Q: The target is a sulfotransferase family protein from Roseobacteraceae, possibly one domain of it: MISHPHRTIFVHIPKCGGQSVEQAFLDDLGLDWGQRAPLMLGRNPSKAVGPPRLAHLSAAQYTRHHFVTDKMWDDYFTFTVVRDPVARAVSLFNHLRPVETLRAFVHDWLPAQFTRAPDDRSAKFHFVRPQVDFLAGDGGTLLPDRVFHLETLGRDWPALQNTANLGAPLPHRNRSVDGATRRDLADKDLDQIVVLYAKDFEAFGYTQDAGQPKRRLFPSFGKGA

The starting binder is a nanobody: ELQLVESGGGLVQAGGSLTVSCAASGFTIRRKAMGWSRQAPGKERELVAYIEIDGSTKYEDTVKGRFTISRDNAKNTLYLQMNSLKPEDTAMYYCARFRWDSFTLAYWGQGTQVTVSG

Modelled complex:
């Protein structure tokens, strides 16, 4: 998402609560969801460069594909929202439904997306790839100014509002409970998710334990910075 | 185009006070996490203080209560007010901008020398 009125870029990782964030920016502009195209939330007209939906441009793709200049990226507030990789995997299954069971998703379908040729990345792999892959530049450096955690976003929302000059509250959305949940995962399913998304657990300090509040990331005192 | 220019370093007597400044250009400091690091001769660089986007501050234990980080958004300038200075505070002081709110600094300026004598 790009909001020029807010001078803000939101890197929307699939299934990390990003639609509620985008709706707050629309609400602040007096726009409804049907009017979202000005925030680059529509279809990508150039299928050769970037994902099918512009909302899911990676941080690096914004400059690499000339959606913004390097000066705009450095001047704008750039942020993302990350999520517990286990909860995200379940959410990906509930959204995509490419196979009948969560078990077949975790052990068969999802790994197959990761093993497709690296040079021929499908839109499906881009949607399910590790969260780190949306944020990393060529040297592995994370490009956004700020990483929020979905689990604590409500607490951190006033800070985001102040920085982005965003007046709107974070929309609360009730979700259907008819989908799969974390309790539908066996230990082997959890182990496979940890293998596939190991980068996300390490980079964002998640554990495989459900619902544990993510500690806010801070620079380490007394270490080489 | 991005620049951090530190100034206000110098020689000060133990127990004295000093303020160092960091003028930023090419970005708006209000929208970034900012901090001060220091490096004494023969030592590793250490983070001394930082200010988050929400204005909350954190300090290294040995400077807590003596040092104050602040910013002037109108001047696009970061400050470190240092009180009750000790000889062990002698270091090169660097302004830092965080690109990612993690343990890695995005970049820093050339630094300003603070020397505490006595």
């Amino acid at each position: 998402m790009i909001s020029h009125p807010h001078r803000t870029i939101f890197v929307h990782i699939p299934k990390c609560g990003g639609q509620s964030v985008e709706q707050a920016f629309l609400d602040d502009l007096g726009l409804d969801w049907g009017q979202r195209a000005p925030l680059m939330l529509g279809r990508n007209p150039s299928k050769a460069v970037g994902p099918p939906r512009l909302a899911h441009l990676s941080a690096a793709q914004y400059t690499r594909h000339h959606f913004v200049t390097d000066k705009m990226w450095d001047d704008y507030f750039t942020f993302t929202v990350v999520r517990d990789p286990v909860a995200r995997a379940v959410s990906l299954f509930n959204h995509l439904r490419p196979v009948e069971t969560l078990r077949a998703f975790v052990h068969d379908w999802l790994p197959a997306q990761f093993t497709r040729a690296p040079d021929d990345r499908s839109a499906k792999f881009h949607f399910v790839r590790p969260q780190v892959d949306f944020l990393a530049g060529d040297g592995g450096t994370l490009l956004p100014d700020r990483v929020f955690h979905l689990e604590t976003l409500g607490r951190d929302w006033p800070a985001l509002q102040n920085t982005a000059n965003l007046g709107a509250p974070l929309p609360h959305r009730n979700r259907s409970v008819d989908g799969a949940t974390r309790r539908d995962l066996a230990d082997k399913d959890l182990d496979q998710i940890v293998v596939l998304y190991a980068k996300d657990f390490e980079a964002f300090g998640y554990t495989q334990d459900a619902g544990q509040p993510k500690r806010r990331l801070f620079p380490s005192f007394g270490k080489g910075a | 185009e991005l620049q951090l220019v530190e100034s206000g370093g110098g020689l000060v007597q133990a127990g004295g006070s000093l303020t160092v400044s960091c003028a930023a250009s090419g970005f708006t400091i209000r929208r970034k996490a900012m901090g001060w690091s220091r490096q004494a001769p023969g030592k590793e660089r250490e983070l001394v203080a930082y200010i988050e986007i929400d204005g909350s501050t954190k300090y290294e234990d040995t400077v807590k209560g003596r040092f104050t980080i602040s910013r002037d958004n109108a001047k696009n300038t970061l400050y470190l007010q240092m009180n009750s200075l000790k000889p062990e505070d002698t270091a090169m002081y660097y302004c830092a901008r965080f690109r990612w709110d993690s343990f890695t600094l995005a970049y820093w300026g050339q630094g300003t020398q603070v020397t505490v004598s006595g």

Where does it sit?

A: On a site combining acidic Asp74 and Asp145, basic Arg7 and Arg146, and hydrophobic Phe77, Leu142, Phe218 and Phe221. Numbering runs sequentially along each chain, with no antibody scheme. Every structure and outcome here is computed, not measured. Each step is compared with the parent, the best design so far.

Q: The binder's CDR3 Asp101 only grazes target Arg216 and Pro219. Is p.Asp101Gly better, worse or a tie?

A: Better, by prediction, and it becomes the parent. Gly101 makes no lasting contact, so contacts don't explain the gain; glycine may let the loop bend more easily.

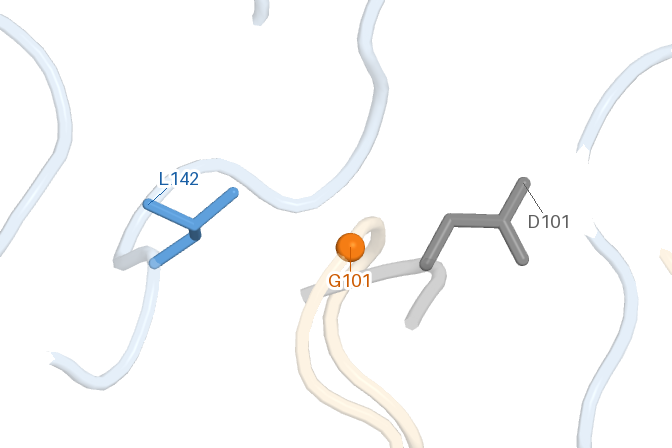
The p.Asp101Gly swap near target Leu142, with the old binder overlaid on the new pose, the old residue gray, the new orange and the target blue. Only one of the repeated predictions is pictured each time, with dashes for its possible hydrogen bonds; the text goes by what most predictions agree on, which may be fewer bonds.

Q: CDR1 Arg30 hydrogen-bonds to the backbone of target Asn162 and Thr163, and CDR2 Glu52 salt-bridges target Arg216. What does p.Arg30Asp/p.Glu52Asp do to affinity?

A: Nothing meaningful is predicted, so the parent stays. Asp30 loses those bonds, Asp52 pairs with target Arg146 instead, and binder Arg99 bonds to target Leu143's backbone. Gains and losses may cancel.

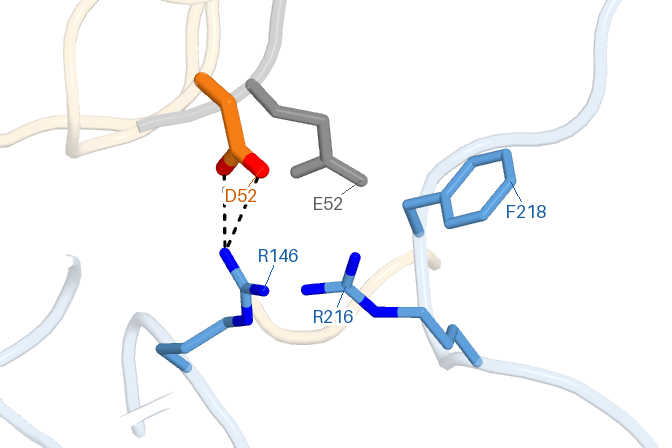
The p.Glu52Asp swap with target Arg146, Arg216 and Phe218.

Q: Beside Glu52 and its salt bridge, binder Ile53 rests against target Phe77, Arg146 and Thr163. Would p.Glu52Arg/p.Ile53Leu be a gain or a loss?

A: A large predicted loss, with no reliable placement of the binder. Arg52 may be repelled by the target's arginines, though leucine's different shape could also matter.

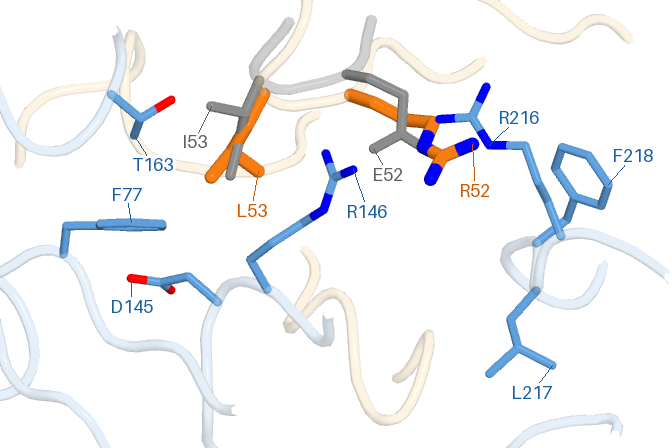
The p.Glu52Arg/p.Ile53Leu swaps with target Phe77, Arg146 and Arg216.

Q: CDR1 Arg31 hydrogen-bonds to the backbone of target His6, Arg7 and Thr163 and lies against Phe77. CDR3 Phe103 skims target Gly224 and Ala225. Is p.Arg31Ile/p.Phe103Trp a stronger binder than the parent?

A: No, it is predicted to be far weaker, and its pose is uncertain. Isoleucine cannot supply arginine's hydrogen bonds, a plausible cause that this pair doesn't isolate.

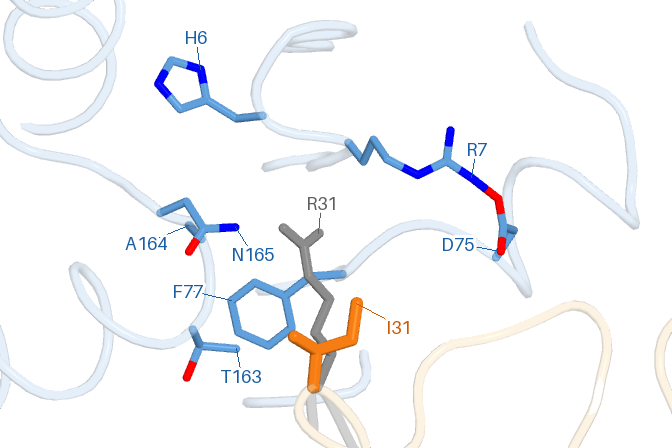
The p.Arg31Ile swap with target His6, Arg7, Phe77 and Thr163.

Q: In CDR2, Glu52 pairs with target Arg216, and Lys58 lies along target Phe218 and Phe221. What happens to affinity with p.Glu52Asp/p.Lys58Tyr?

A: Predicted affinity rises, and both swaps carry forward. Asp52 keeps the salt bridge and Tyr58 meets both phenylalanines, while binder Tyr50 leaves target Phe218. A ring may suit this aromatic patch better than lysine, but neither swap is tested alone.

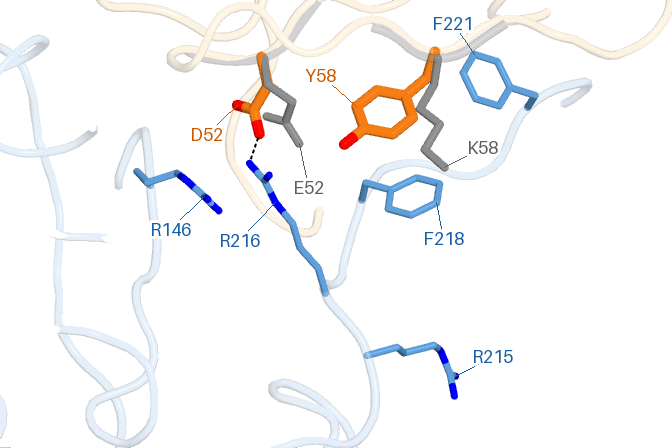
The p.Glu52Asp/p.Lys58Tyr swaps with target Arg216, Phe218 and Phe221.

Q: CDR1 Phe27 brushes target Asp74 and Asp75. CDR3 Trp100 nestles among target Leu142, Arg146, Val147, Phe204 and Leu217. Is p.Phe27Asn/p.Trp100Phe better, worse or a tie?

A: Far worse in the prediction, with no trustworthy pose. The smaller ring may underfill that largely hydrophobic pocket, or losing Phe27 may unsettle CDR1.

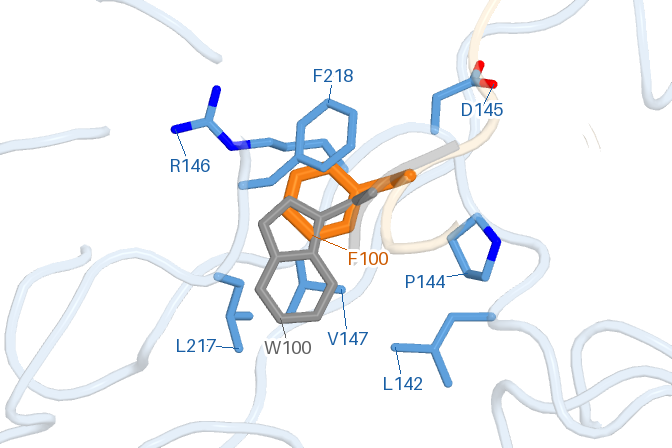
The p.Trp100Phe swap with target Leu142, Arg146, Val147 and Leu217.

Q: Binder Ile53 still touches target Phe77, Arg146 and Thr163. What does p.Ile53Val alone do to affinity?

A: It lowers modelled affinity. Val53 keeps the same neighbors but, one carbon smaller, probably fills the space less well. New hydrogen bonds from binder Thr28, Lys32 and Arg99 don't rescue it, and binder Arg30 loses its bond to target Asn162.

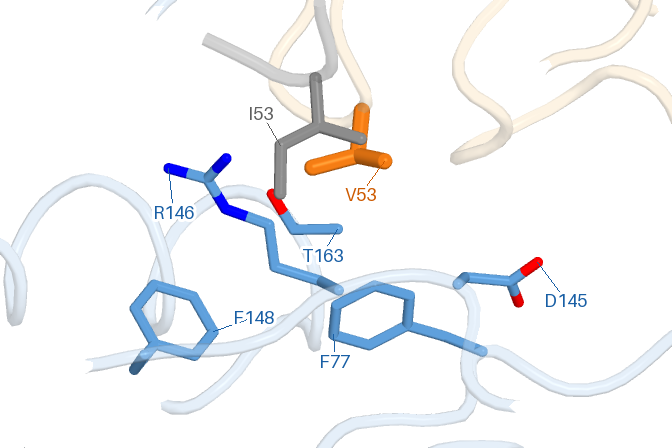
The p.Ile53Val swap with target Phe77, Arg146 and Thr163.

Q: In CDR1, Phe27 lightly touches target Asp74 and Asp75, while Lys32 salt-bridges target Asp145 and bonds to the backbone of Asp74 and Tyr76. Is p.Phe27Tyr/p.Lys32Leu a gain or a loss?

A: A heavy computed loss, and the binder cannot be placed with confidence. Leucine offers neither charge nor side-chain hydrogen bonds to this acidic patch, the likelier problem, though Tyr27 may contribute.

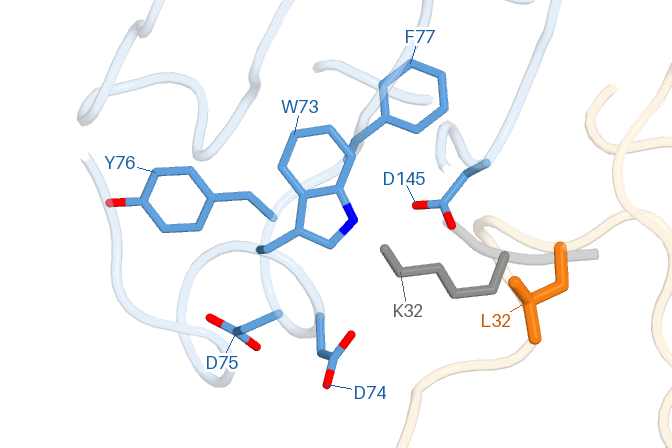
The p.Lys32Leu swap with target Asp74, Tyr76 and Asp145.

Q: Binder Gly26 grazes target Asp75, and binder Tyr59 grazes target Phe221. Binder Arg31 makes its backbone bonds, plus a bond to target Thr8. Does p.Gly26Ala/p.Arg31Lys/p.Tyr59Met bind more strongly than the parent?

A: No, weaker binding is expected. Ala26 remains peripheral, Met59 has no stable contact, and Lys31 only leans on target Thr163. Binder Asp52 also loses its salt bridge. Positive charge alone seems insufficient at 31, perhaps because lysine lacks arginine's broad array of hydrogen-bond donors.

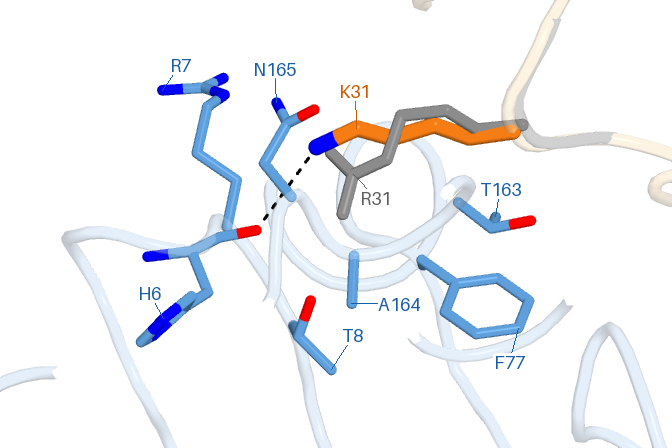
The p.Arg31Lys swap with target His6, Arg7, Thr8 and Thr163.

Q: In CDR1, Thr28 just reaches target Asp75, and Ile29 has no persistent contact. What happens to affinity with p.Thr28Asn/p.Ile29Val?

A: Computed affinity rises, making this the parent. Neither new residue engages the target steadily, so the contacts leave the gain unexplained.

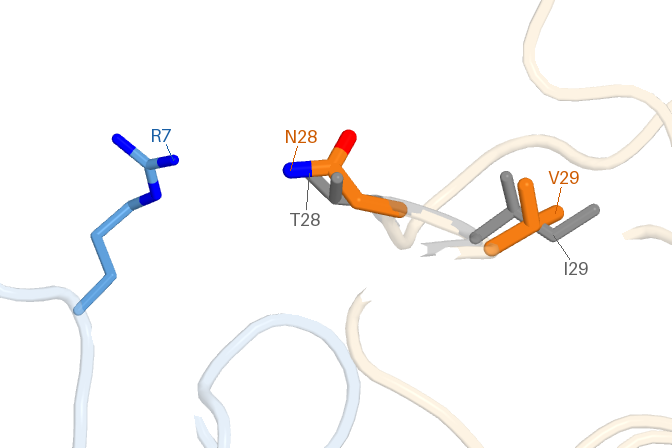
The p.Thr28Asn/p.Ile29Val swaps with target Arg7.

Q: CDR2 Ser56 skims target Arg216. In CDR3, Phe103 now rests on target Pro219, and Thr104 brushes target Thr141. Is p.Ser56Val/p.Phe103Trp/p.Thr104Glu better, worse or a tie?

A: Far worse, as modelled. Val56 and Trp103 keep their predecessors' contacts, Glu104 hydrogen-bonds to target Thr141, and binder Asp54 pairs with target Arg146. Framework Glu46 and Leu47 let go of target Gly222, but the contacts don't clearly explain so large a drop.

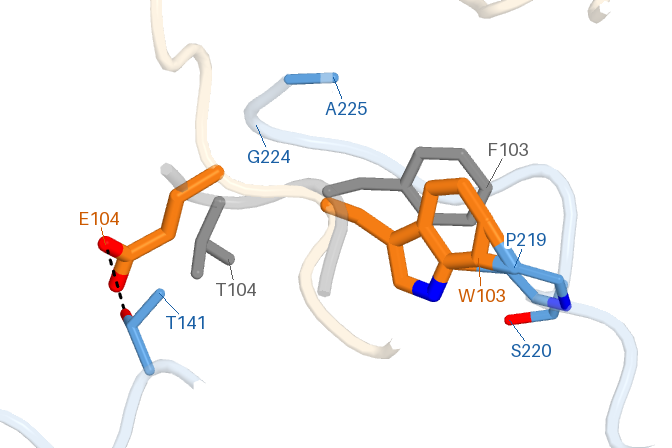
The p.Phe103Trp/p.Thr104Glu swaps with target Thr141 and Pro219.

Q: In CDR3, Phe98 and Leu105 make no lasting target contact, while Phe103 sits on target Pro219. What does p.Phe98Tyr/p.Phe103Trp/p.Leu105Pro do to affinity?

A: It raises predicted affinity, and all three swaps are kept. Trp103 spreads over target Phe218, Pro219 and Phe221 and hydrogen-bonds to Pro219's backbone. Tyr98 and Pro105 make no steady contact, but may shape the loop so that tryptophan fits, which would explain why Trp103 also appears in losing variants. The target Gly222 contacts vanish here too, so they seem dispensable.

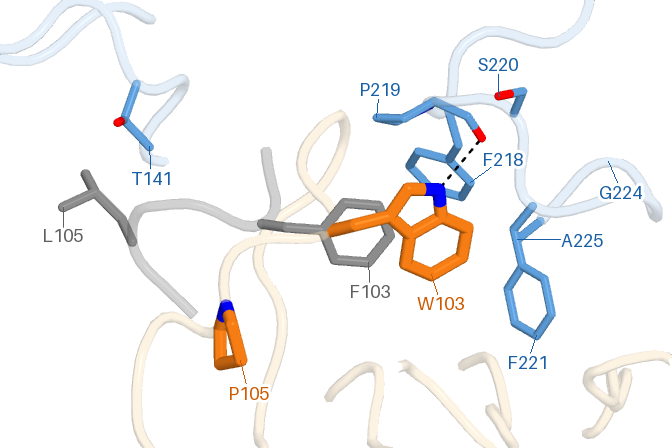
The p.Phe103Trp/p.Leu105Pro swaps with target Phe218, Pro219 and Phe221.

Q: Binder Arg31 bonds to target His6, Arg7, Thr8 and Thr163, and binder Trp100 fills the pocket around target Val147 and Phe204. Would p.Arg31Phe/p.Trp100Tyr be a gain or a loss?

A: A large loss is predicted. Phe31 lies against target Tyr76, Phe77 and Thr163 without hydrogen bonds. Tyr100 touches only target Leu142, Val147 and Arg216, and binder Arg97 loses its bonds to target Asp74 and Asp145. Both swaps plausibly weaken an anchor.

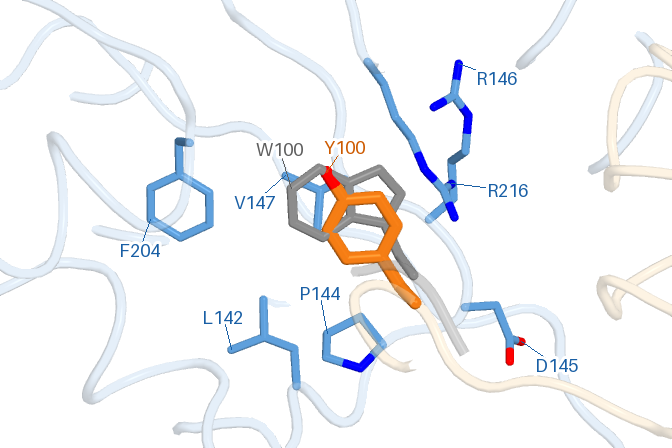
The p.Trp100Tyr swap with target Leu142, Val147, Phe204 and Arg216.

Q: The parent's Arg31 holds that same network, close to positively charged target Arg7, and CDR3 Arg99 leans on target Leu143. Is p.Arg31Glu/p.Arg99Met a stronger binder?

A: No, far weaker by prediction, with no dependable pose. Glutamate complements target Arg7 in charge but cannot donate arginine's hydrogen bonds, which may matter more. Met99's share is unknown.

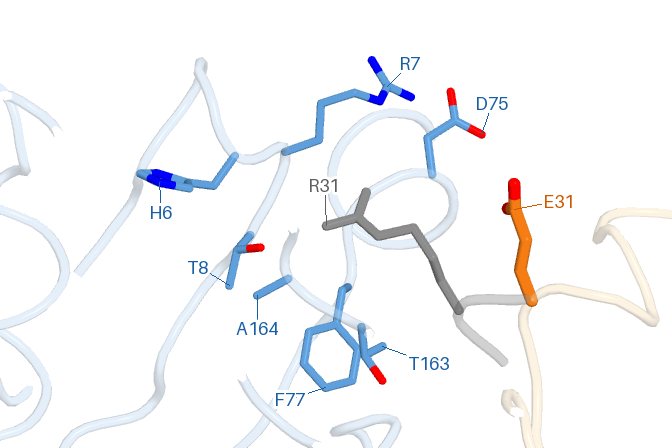
The p.Arg31Glu swap with target His6, Arg7, Thr8 and Thr163.

Q: Which design is best overall?

A: The one carrying p.Thr28Asn/p.Ile29Val/p.Glu52Asp/p.Lys58Tyr/p.Phe98Tyr/p.Asp101Gly/p.Phe103Trp/p.Leu105Pro. It has a confidently modelled interface and is predicted to bind far better than the start: ELQLVESGGGLVQAGGSLTVSCAASGFNVRRKAMGWSRQAPGKERELVAYIDIDGSTYYEDTVKGRFTISRDNAKNTLYLQMNSLKPEDTAMYYCARYRWGSWTPAYWGQGTQVTVSG

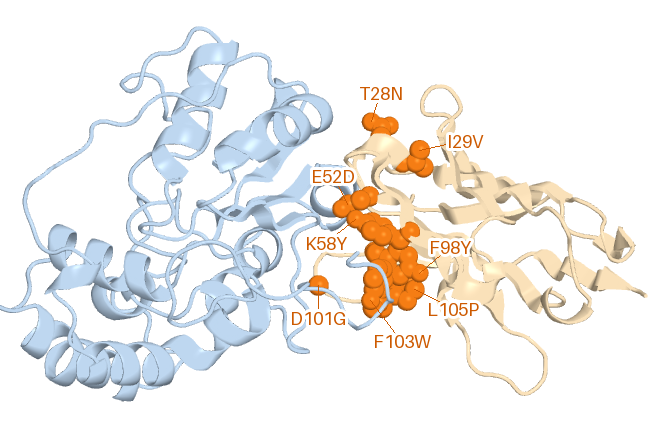
The final complex, with the target pale blue, the binder pale orange and side chains that differ from the start as orange spheres.

Q: What does this target want from a binder?

A: The predictions favor polar anchors in CDR1: arginine at 31, donating hydrogen bonds to the target backbone, and lysine at 32, facing target Asp145. They also favor well-filled hydrophobic contacts: isoleucine over valine at 53, against target Phe77, and tryptophan at 100, among target Leu142, Val147 and Phe204. The target loop from Phe218 to Phe221 appears to suit tyrosine at binder position 58 and, given suitable CDR3 neighbors, tryptophan at 103. Glycine is preferred to aspartate at 101.

They argue against replacing the binder's Arg31 or Lys32, shrinking 53 or 100, and putting a positive charge at 52 near the target's arginines. Only 53 and 101 are tested singly, so the other preferences are inferred from combined swaps.